Substitutions in a minibinder against a TGS domain-containing protein

The target is a TGS domain-containing protein from an Alphaproteobacteria bacterium.

Target sequence: MKDIGLNKTGINKLIREGYDLLKLETFFTSGPKESRAWTIKKNTPAPKAASIIHTDFEKNFIRAEAVTCEDFIKYGSAEKCKENGKLRIEGKDYVVKDGDVLYFRVNP

Starting binder sequence: SSEEDRAERAFELMEKYAEKGYKVTPESTKDTPSFVFDHSGPNKSVSEAIKVAKEFLEELLRIFLR

Backbone model:
């Protein structure tokens, strides 16, 4: 065991490399009663990521509203993140990043 | 088998989080898993639920990395 350089930082690096080997990443959605973690392949554009939630969301995609987990935890809500300039508006070409907290705006 | 052992450890992890008040429900989607984190109780916040979800997934990955 290479333990000096592999304490908590080394373990976290190994976990990230494992995600890369699986070619999966995670995004979150959050509602009043529950939050969900969704797994997607790396390099998944936002409309395709939305289709994991409902198949119709890909073709009806308008935009994604995105906040990092770090900012969501720090400011307490997407609304507070928006007030602090941390909410991003992302279009159809946006590649979802691991740890994004997303709200998808779609056509009714 | 090692996959059966990993599945058992993942189930135990879900029970651990349920005992902390975060019922974790795995759902199958077409190609990938998803996880529901219930936070409807009066002492739970959305931001804490996201923190817990991130911690759960980090622990889950450790199970699959050995």

All structures and changes in binding described here come from prediction, not from measurement.

The first trial changes F to D at position 35, in the binder's strand, where F35 makes a backbone hydrogen bond with target A37. The variant is predicted to bind worse than the starting design, which remains the working design. No reliable complex is modelled. Aspartate is charged and a poor strand former, but losing the aromatic ring may matter as much.

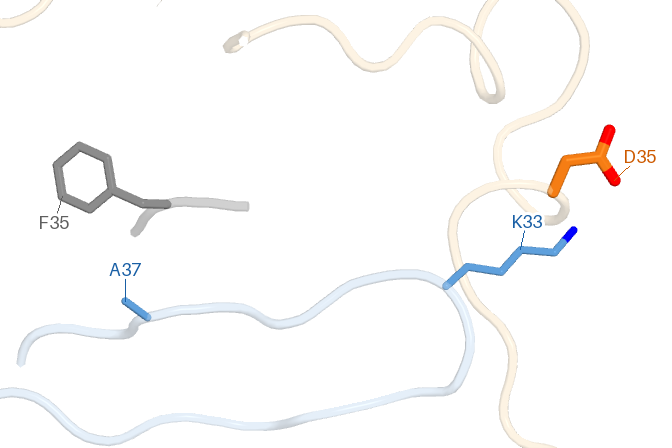
F to D at position 35 on the earlier pose, near target K33 and A37, with the old side chain gray, the new one orange and target residues blue. Only one of the repeated predictions is pictured each time, with dashes for its possible hydrogen bonds; the text counts only contacts that most of the models share.

Trial 2 combines F to Y at position 37 with L to R at position 61. Binder F37 pairs its backbone with target S35 and packs against it, while binder L61 only grazes target L22. The pair scores level with the working design and is dropped. Y37 keeps the backbone bond but not the packing. R61 lies against target L21 and L22, bonds to the backbone of target L24 and forms a salt bridge with target D98. Losses, including a hydrogen bond from binder T32, may offset these gains.

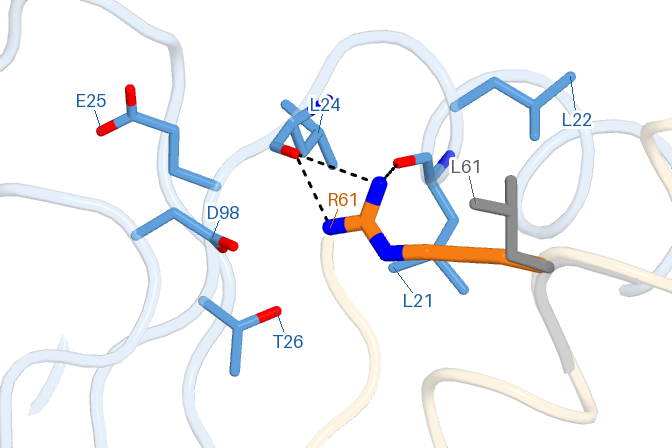
L to R at position 61, with target L21, L22, L24 and D98.

Trial 3 substitutes I to D at position 50, a helix residue that rests on target F28, S30, C69 and F72. The change is computed to be unfavorable and is discarded. The binder has no dependable placement, probably because burying a carboxylate in this largely nonpolar patch is costly.

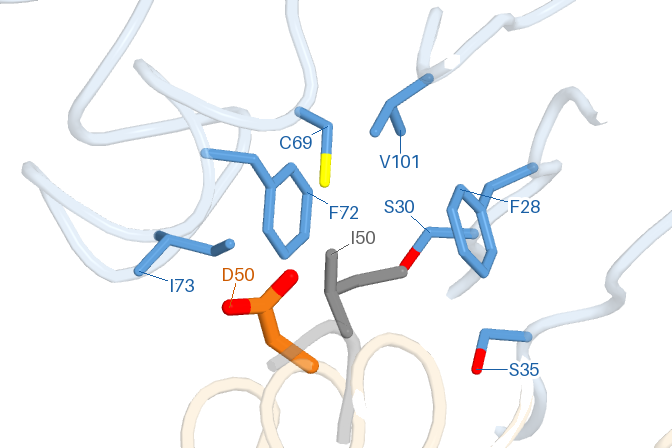
I to D at position 50, with target F28, S30, C69 and F72.

Trial 4 changes E to M at position 58, a helix position with no consistent target contact. Predicted binding is essentially unchanged, and E58 stays. Methionine finds no steady partner either, which probably explains the indifference.

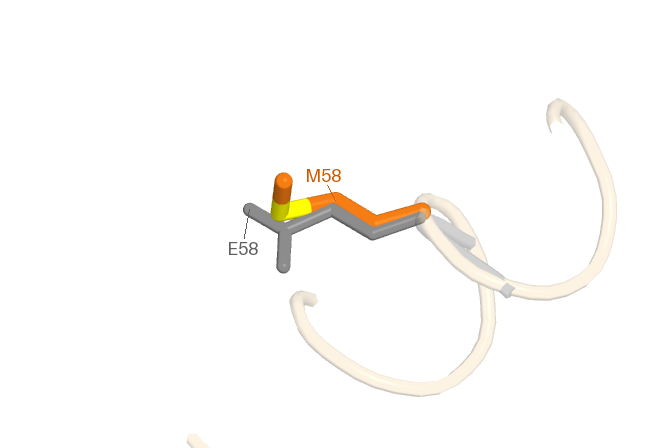
E to M at position 58, with no target residue near enough to draw.

Trial 5 pairs E to W at position 27 with A to D at position 53. Binder E27 forms a salt bridge with target R36, and binder A53 sits against target F28. The variant is predicted to bind more weakly and is set aside. Its pose is uncertain. Either removing the ion pair or pressing a charge against an aromatic ring could be responsible.

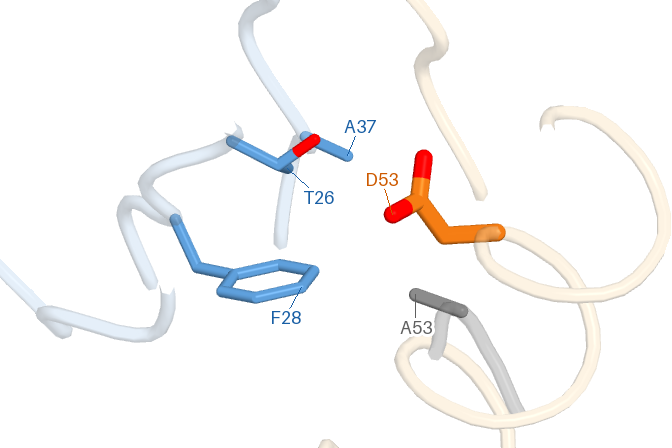
A to D at position 53, with target T26, F28 and A37.

Trial 6 makes H to T at position 39 and K to W at position 51. Binder H39 hydrogen bonds with target G31, K33, E34 and S35, and binder K51 leans on target I73. The result is computed to be neutral, so neither is kept. T39 bonds to the backbone of target P32, K33 and E34, and W51 still touches target I73. Each replacement seems able to do much of the old residue's job.

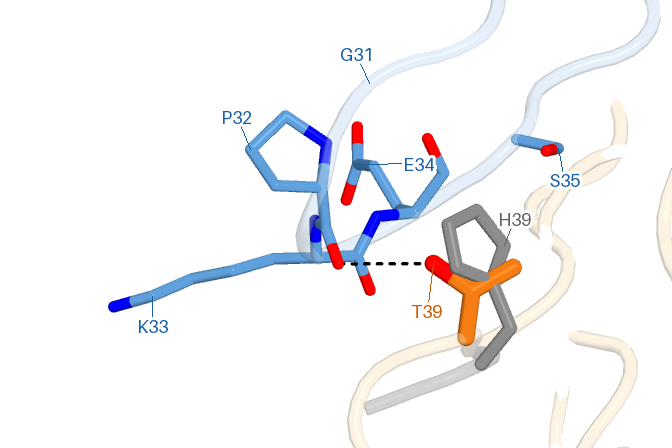
H to T at position 39, with target G31 through S35.

Trial 7 introduces D to N at position 38 and L to P at position 57. Binder D38 only brushes target K33 and E34, whereas binder L57 covers target T26, F28 and A37. This variant scores below the working design and is rejected. No convincing pose emerges. Proline within a helix is the likelier cause, though the two substitutions are not tested separately.

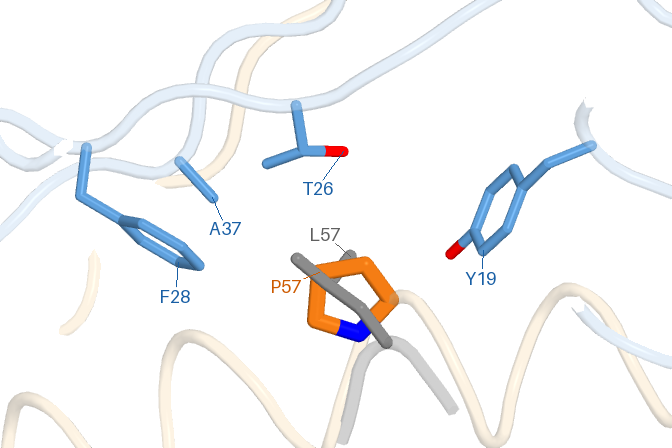
L to P at position 57 on the earlier pose, with target T26, F28 and A37.

Trial 8 returns to the binder residue paired with target A37, changing F to V at position 35. The substitution is expected to hurt, and F35 is retained. Again the complex cannot be modelled reliably. Valine suits strands, so strand preference cannot explain both this result and the aspartate one. The large ring may be needed, perhaps to support the binder's own fold.

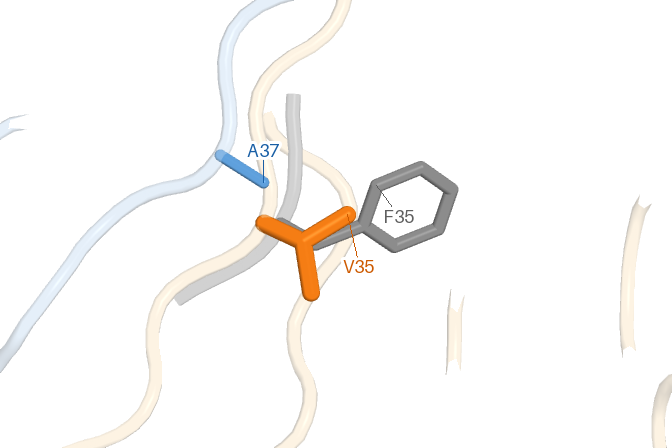
V replacing F at position 35 on the earlier pose, beside target A37.

Trial 9 changes V to L at position 46, where the binder's second helix meets target F72. The two designs score about alike, and valine stays. Leucine touches the same ring, and binder P33 gains contact with target L14. Extra nonpolar bulk apparently adds little here.

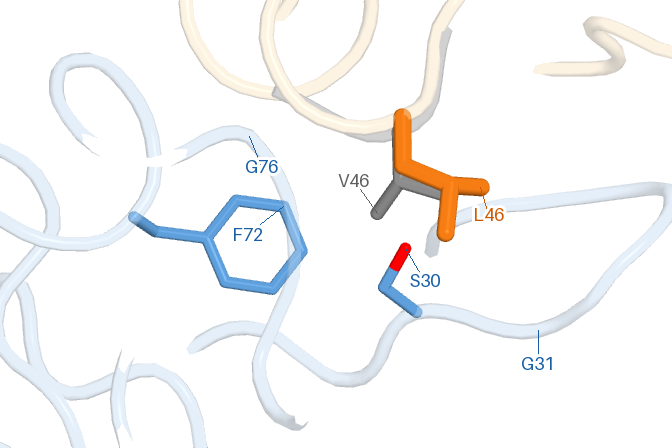
V to L at position 46, with target S30, G31 and F72.

Trial 10 combines A to G at position 53 with E to P at position 58. Binder A53 contacts target F28, and binder E58 has no steady partner. The combination is computed to be unfavorable and is not adopted. The binder's placement becomes uncertain. Both new residues tend to destabilize helices, and glycine also removes the methyl group that meets the target, so the cause is ambiguous.

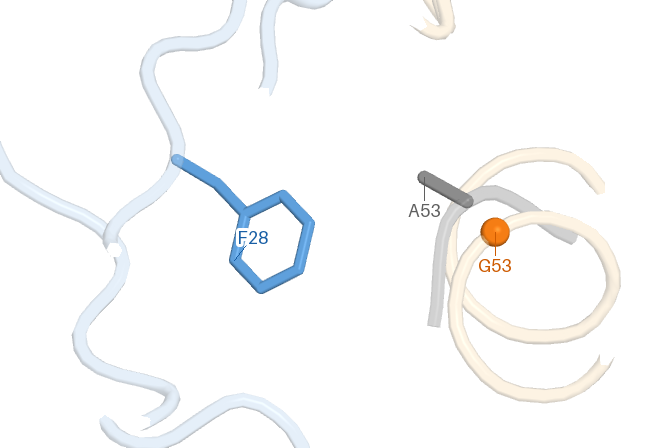
A to G at position 53 on the earlier pose, beside target F28.

Trial 11 substitutes L to H at position 57, the residue spanning target T26, F28 and A37. Predicted binding hardly moves, so leucine remains. Histidine touches and hydrogen bonds to target T26 but leaves the other two, and binder P33 and I50 each lose an interaction. The polar bond may roughly repay the lost contacts.

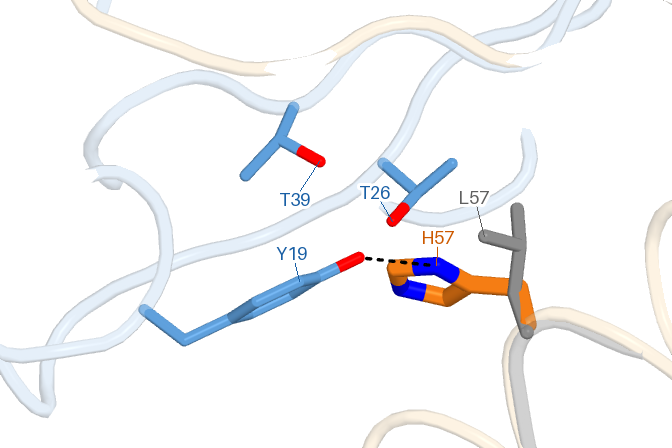
L to H at position 57, with target Y19, T26 and T39.

Trial 12 changes I to V at position 50, within the patch of target F28, S30, C69 and F72. The variant scores on a par with the working design and is not kept. Valine reaches only target F72, while binder F35 picks up target L21. Considered with the aspartate variant, this suggests that nonpolar character matters more than exact size.

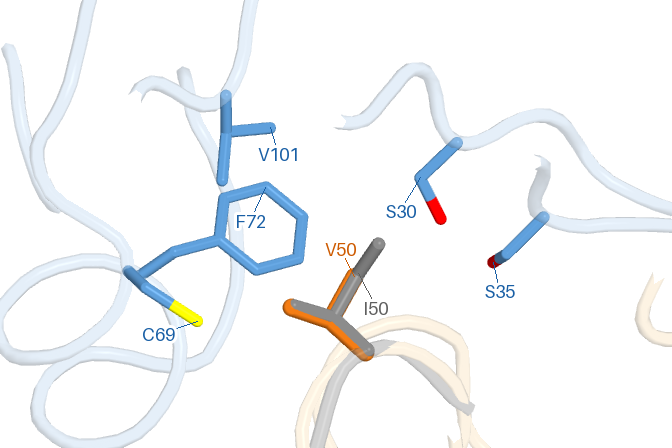
I to V at position 50, with target S30, C69 and F72.

Trial 13 makes V to Q at position 46, next to target F72. The variant is predicted to bind more tightly and becomes the working design. Glutamine preserves that contact and adds hydrogen bonds to the side chain of target S30 and the backbone of target S30 and G31. Its amide probably satisfies polar groups that valine and leucine cannot. Elsewhere, binder A10 and M14 gain contact with target I11, while binder L57 loses some packing.

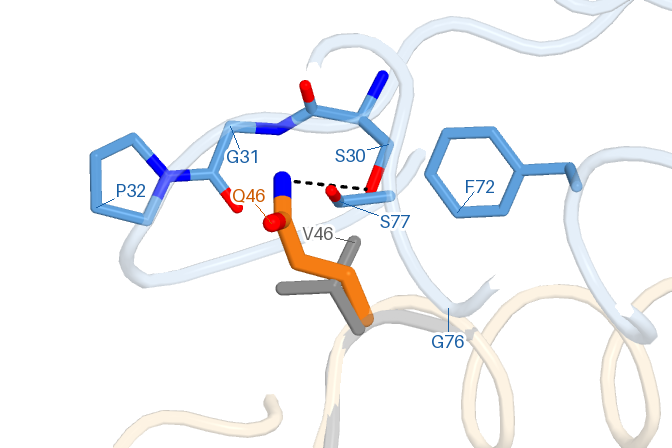
V to Q at position 46, with target S30, G31 and F72.

Trial 14 changes Q to R at position 46, replacing the amide that bonds to target S30 and G31. Arginine scores below glutamine, which stays. The backbone bonds and the contact with target F72 survive, but the bond to the target S30 side chain is gone, and binder F35 leaves target L14. A longer, charged group may fit this site less well.

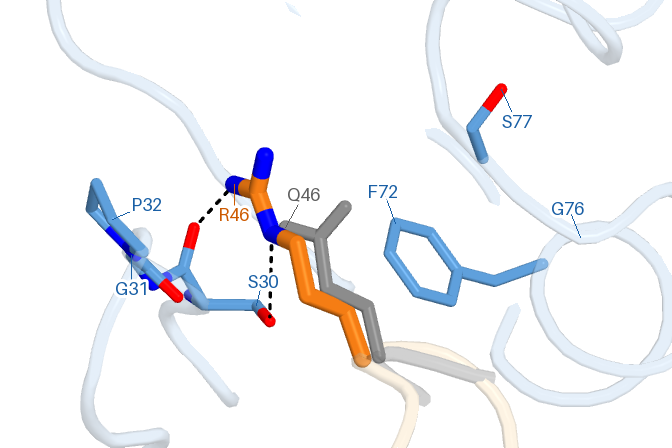
Q to R at position 46, with target S30, G31 and F72.

Trial 15 pairs E to L at position 3 with H to P at position 39. Binder E3 touches target I15, and binder H39 bonds with target G31, K33, E34 and S35. The variant is predicted to bind worse and is dropped. L3 keeps its contact, but P39 merely skims target K33. Proline has neither a backbone NH nor a polar side chain, so the lost hydrogen bonds are the likelier cause.

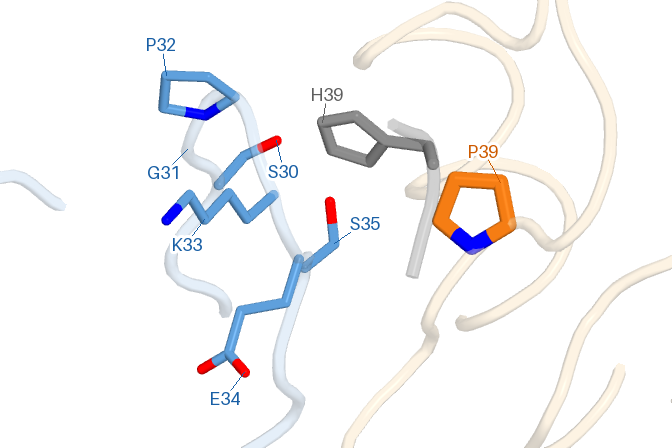
H to P at position 39, with target G31, K33, E34 and S35.

Trial 16 substitutes F to R at position 11, in the binder's first helix, where F11 lies against target N7 and K8. The change is expected to help and joins Q46 in the working design. R11 rests on target I11, binder R6 bonds to target Y19, and binder T32 and P33 reach target L24 and L21, respectively. Arginine may suit these partly polar surroundings. However, other contacts disappear, including the bond from binder Q46 to the target S30 side chain, so no single interaction explains the result.

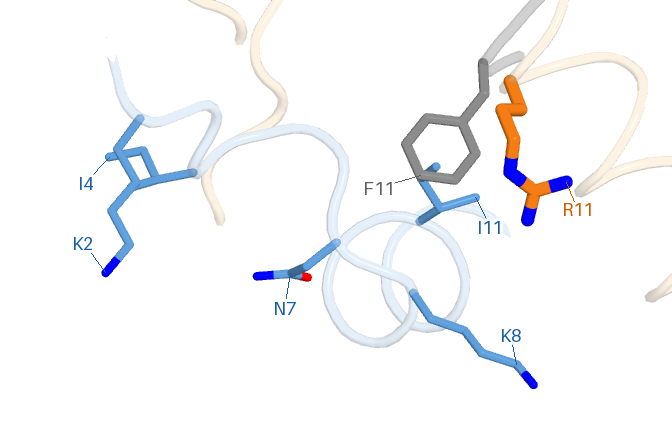
F to R at position 11, with target N7, K8 and I11.

Trial 17 changes A to Q at position 53, opposite target F28. The variant is predicted to bind far more weakly, and alanine is kept. No trustworthy pose is found. Because this substitution stands alone and glutamine suits helices, the likely problem is a large polar group in a space that fits little more than a methyl.

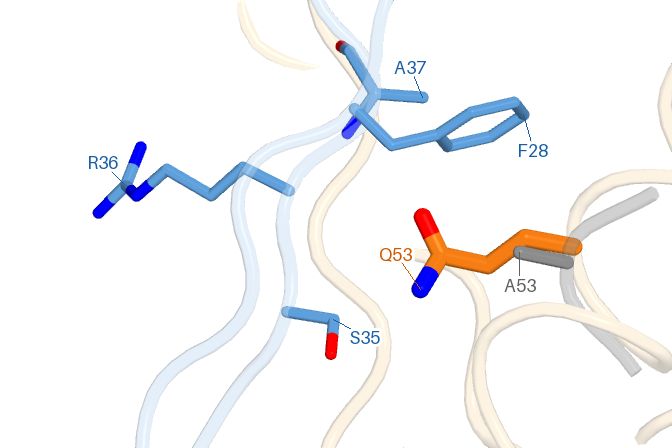
A to Q at position 53, with target F28, S35, R36 and A37.

Trial 18 combines A to T at position 49 with L to M at position 57. Binder A49 is in marginal contact with target S35, and binder L57 packs on target T26, F28 and A37. The pair scores above the working design, and both are carried forward. Each new residue has the same partners as the old one. Elsewhere, binder P26 meets target G10, binder H39 bonds to the backbone of target P32, and binder Q46 regains the target S30 side chain, while binder R6, R11 and F35 each lose a contact. A small shift in fit is plausible, but neither substitution can be credited alone.

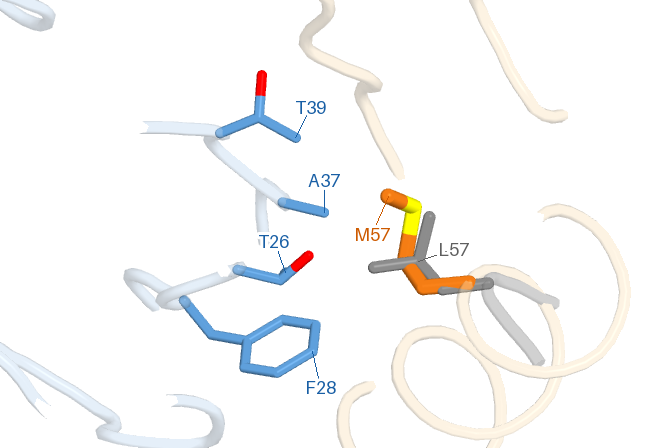
L to M at position 57, with target T26, F28 and A37.

This variant is the best overall, carrying R11, Q46, T49 and M57. Its interface is modelled with confidence, and it is predicted to bind far better than the starting design.

Final binder sequence: SSEEDRAERARELMEKYAEKGYKVTPESTKDTPSFVFDHSGPNKSQSETIKVAKEFMEELLRIFLR

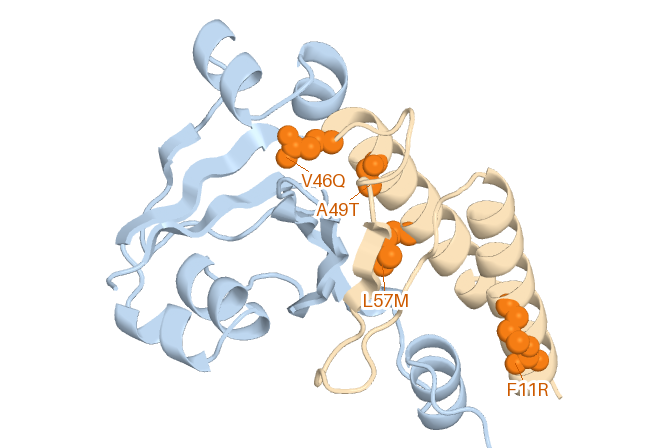
The final complex, with the target pale blue, the binder pale orange and the substituted side chains as orange spheres.

The predictions favor a binder that pairs its backbone with target K33, S35, A37 and T39 through its own positions 39, 37, 35 and 33. Position 35 does best with phenylalanine, and position 39 appears to need a hydrogen-bonding residue such as histidine or threonine. Binder E27 retains a salt bridge with target R36, although its value is never isolated.

Over target F28 and F72, the predictions favor a helix with a branched nonpolar residue at position 50, a small alanine at 53 and glutamine at 46 to reach target S30 and G31. Methionine at 57 is favored in combination with threonine at 49. In the first helix, arginine is preferred to phenylalanine at position 11 and bonds to target N12 in the final model. The predictions argue against aspartate or valine at 35, arginine at 46, aspartate at 50 and, above all, a bulky polar residue at 53. Less directly, they also argue against proline at 39 or within the second helix.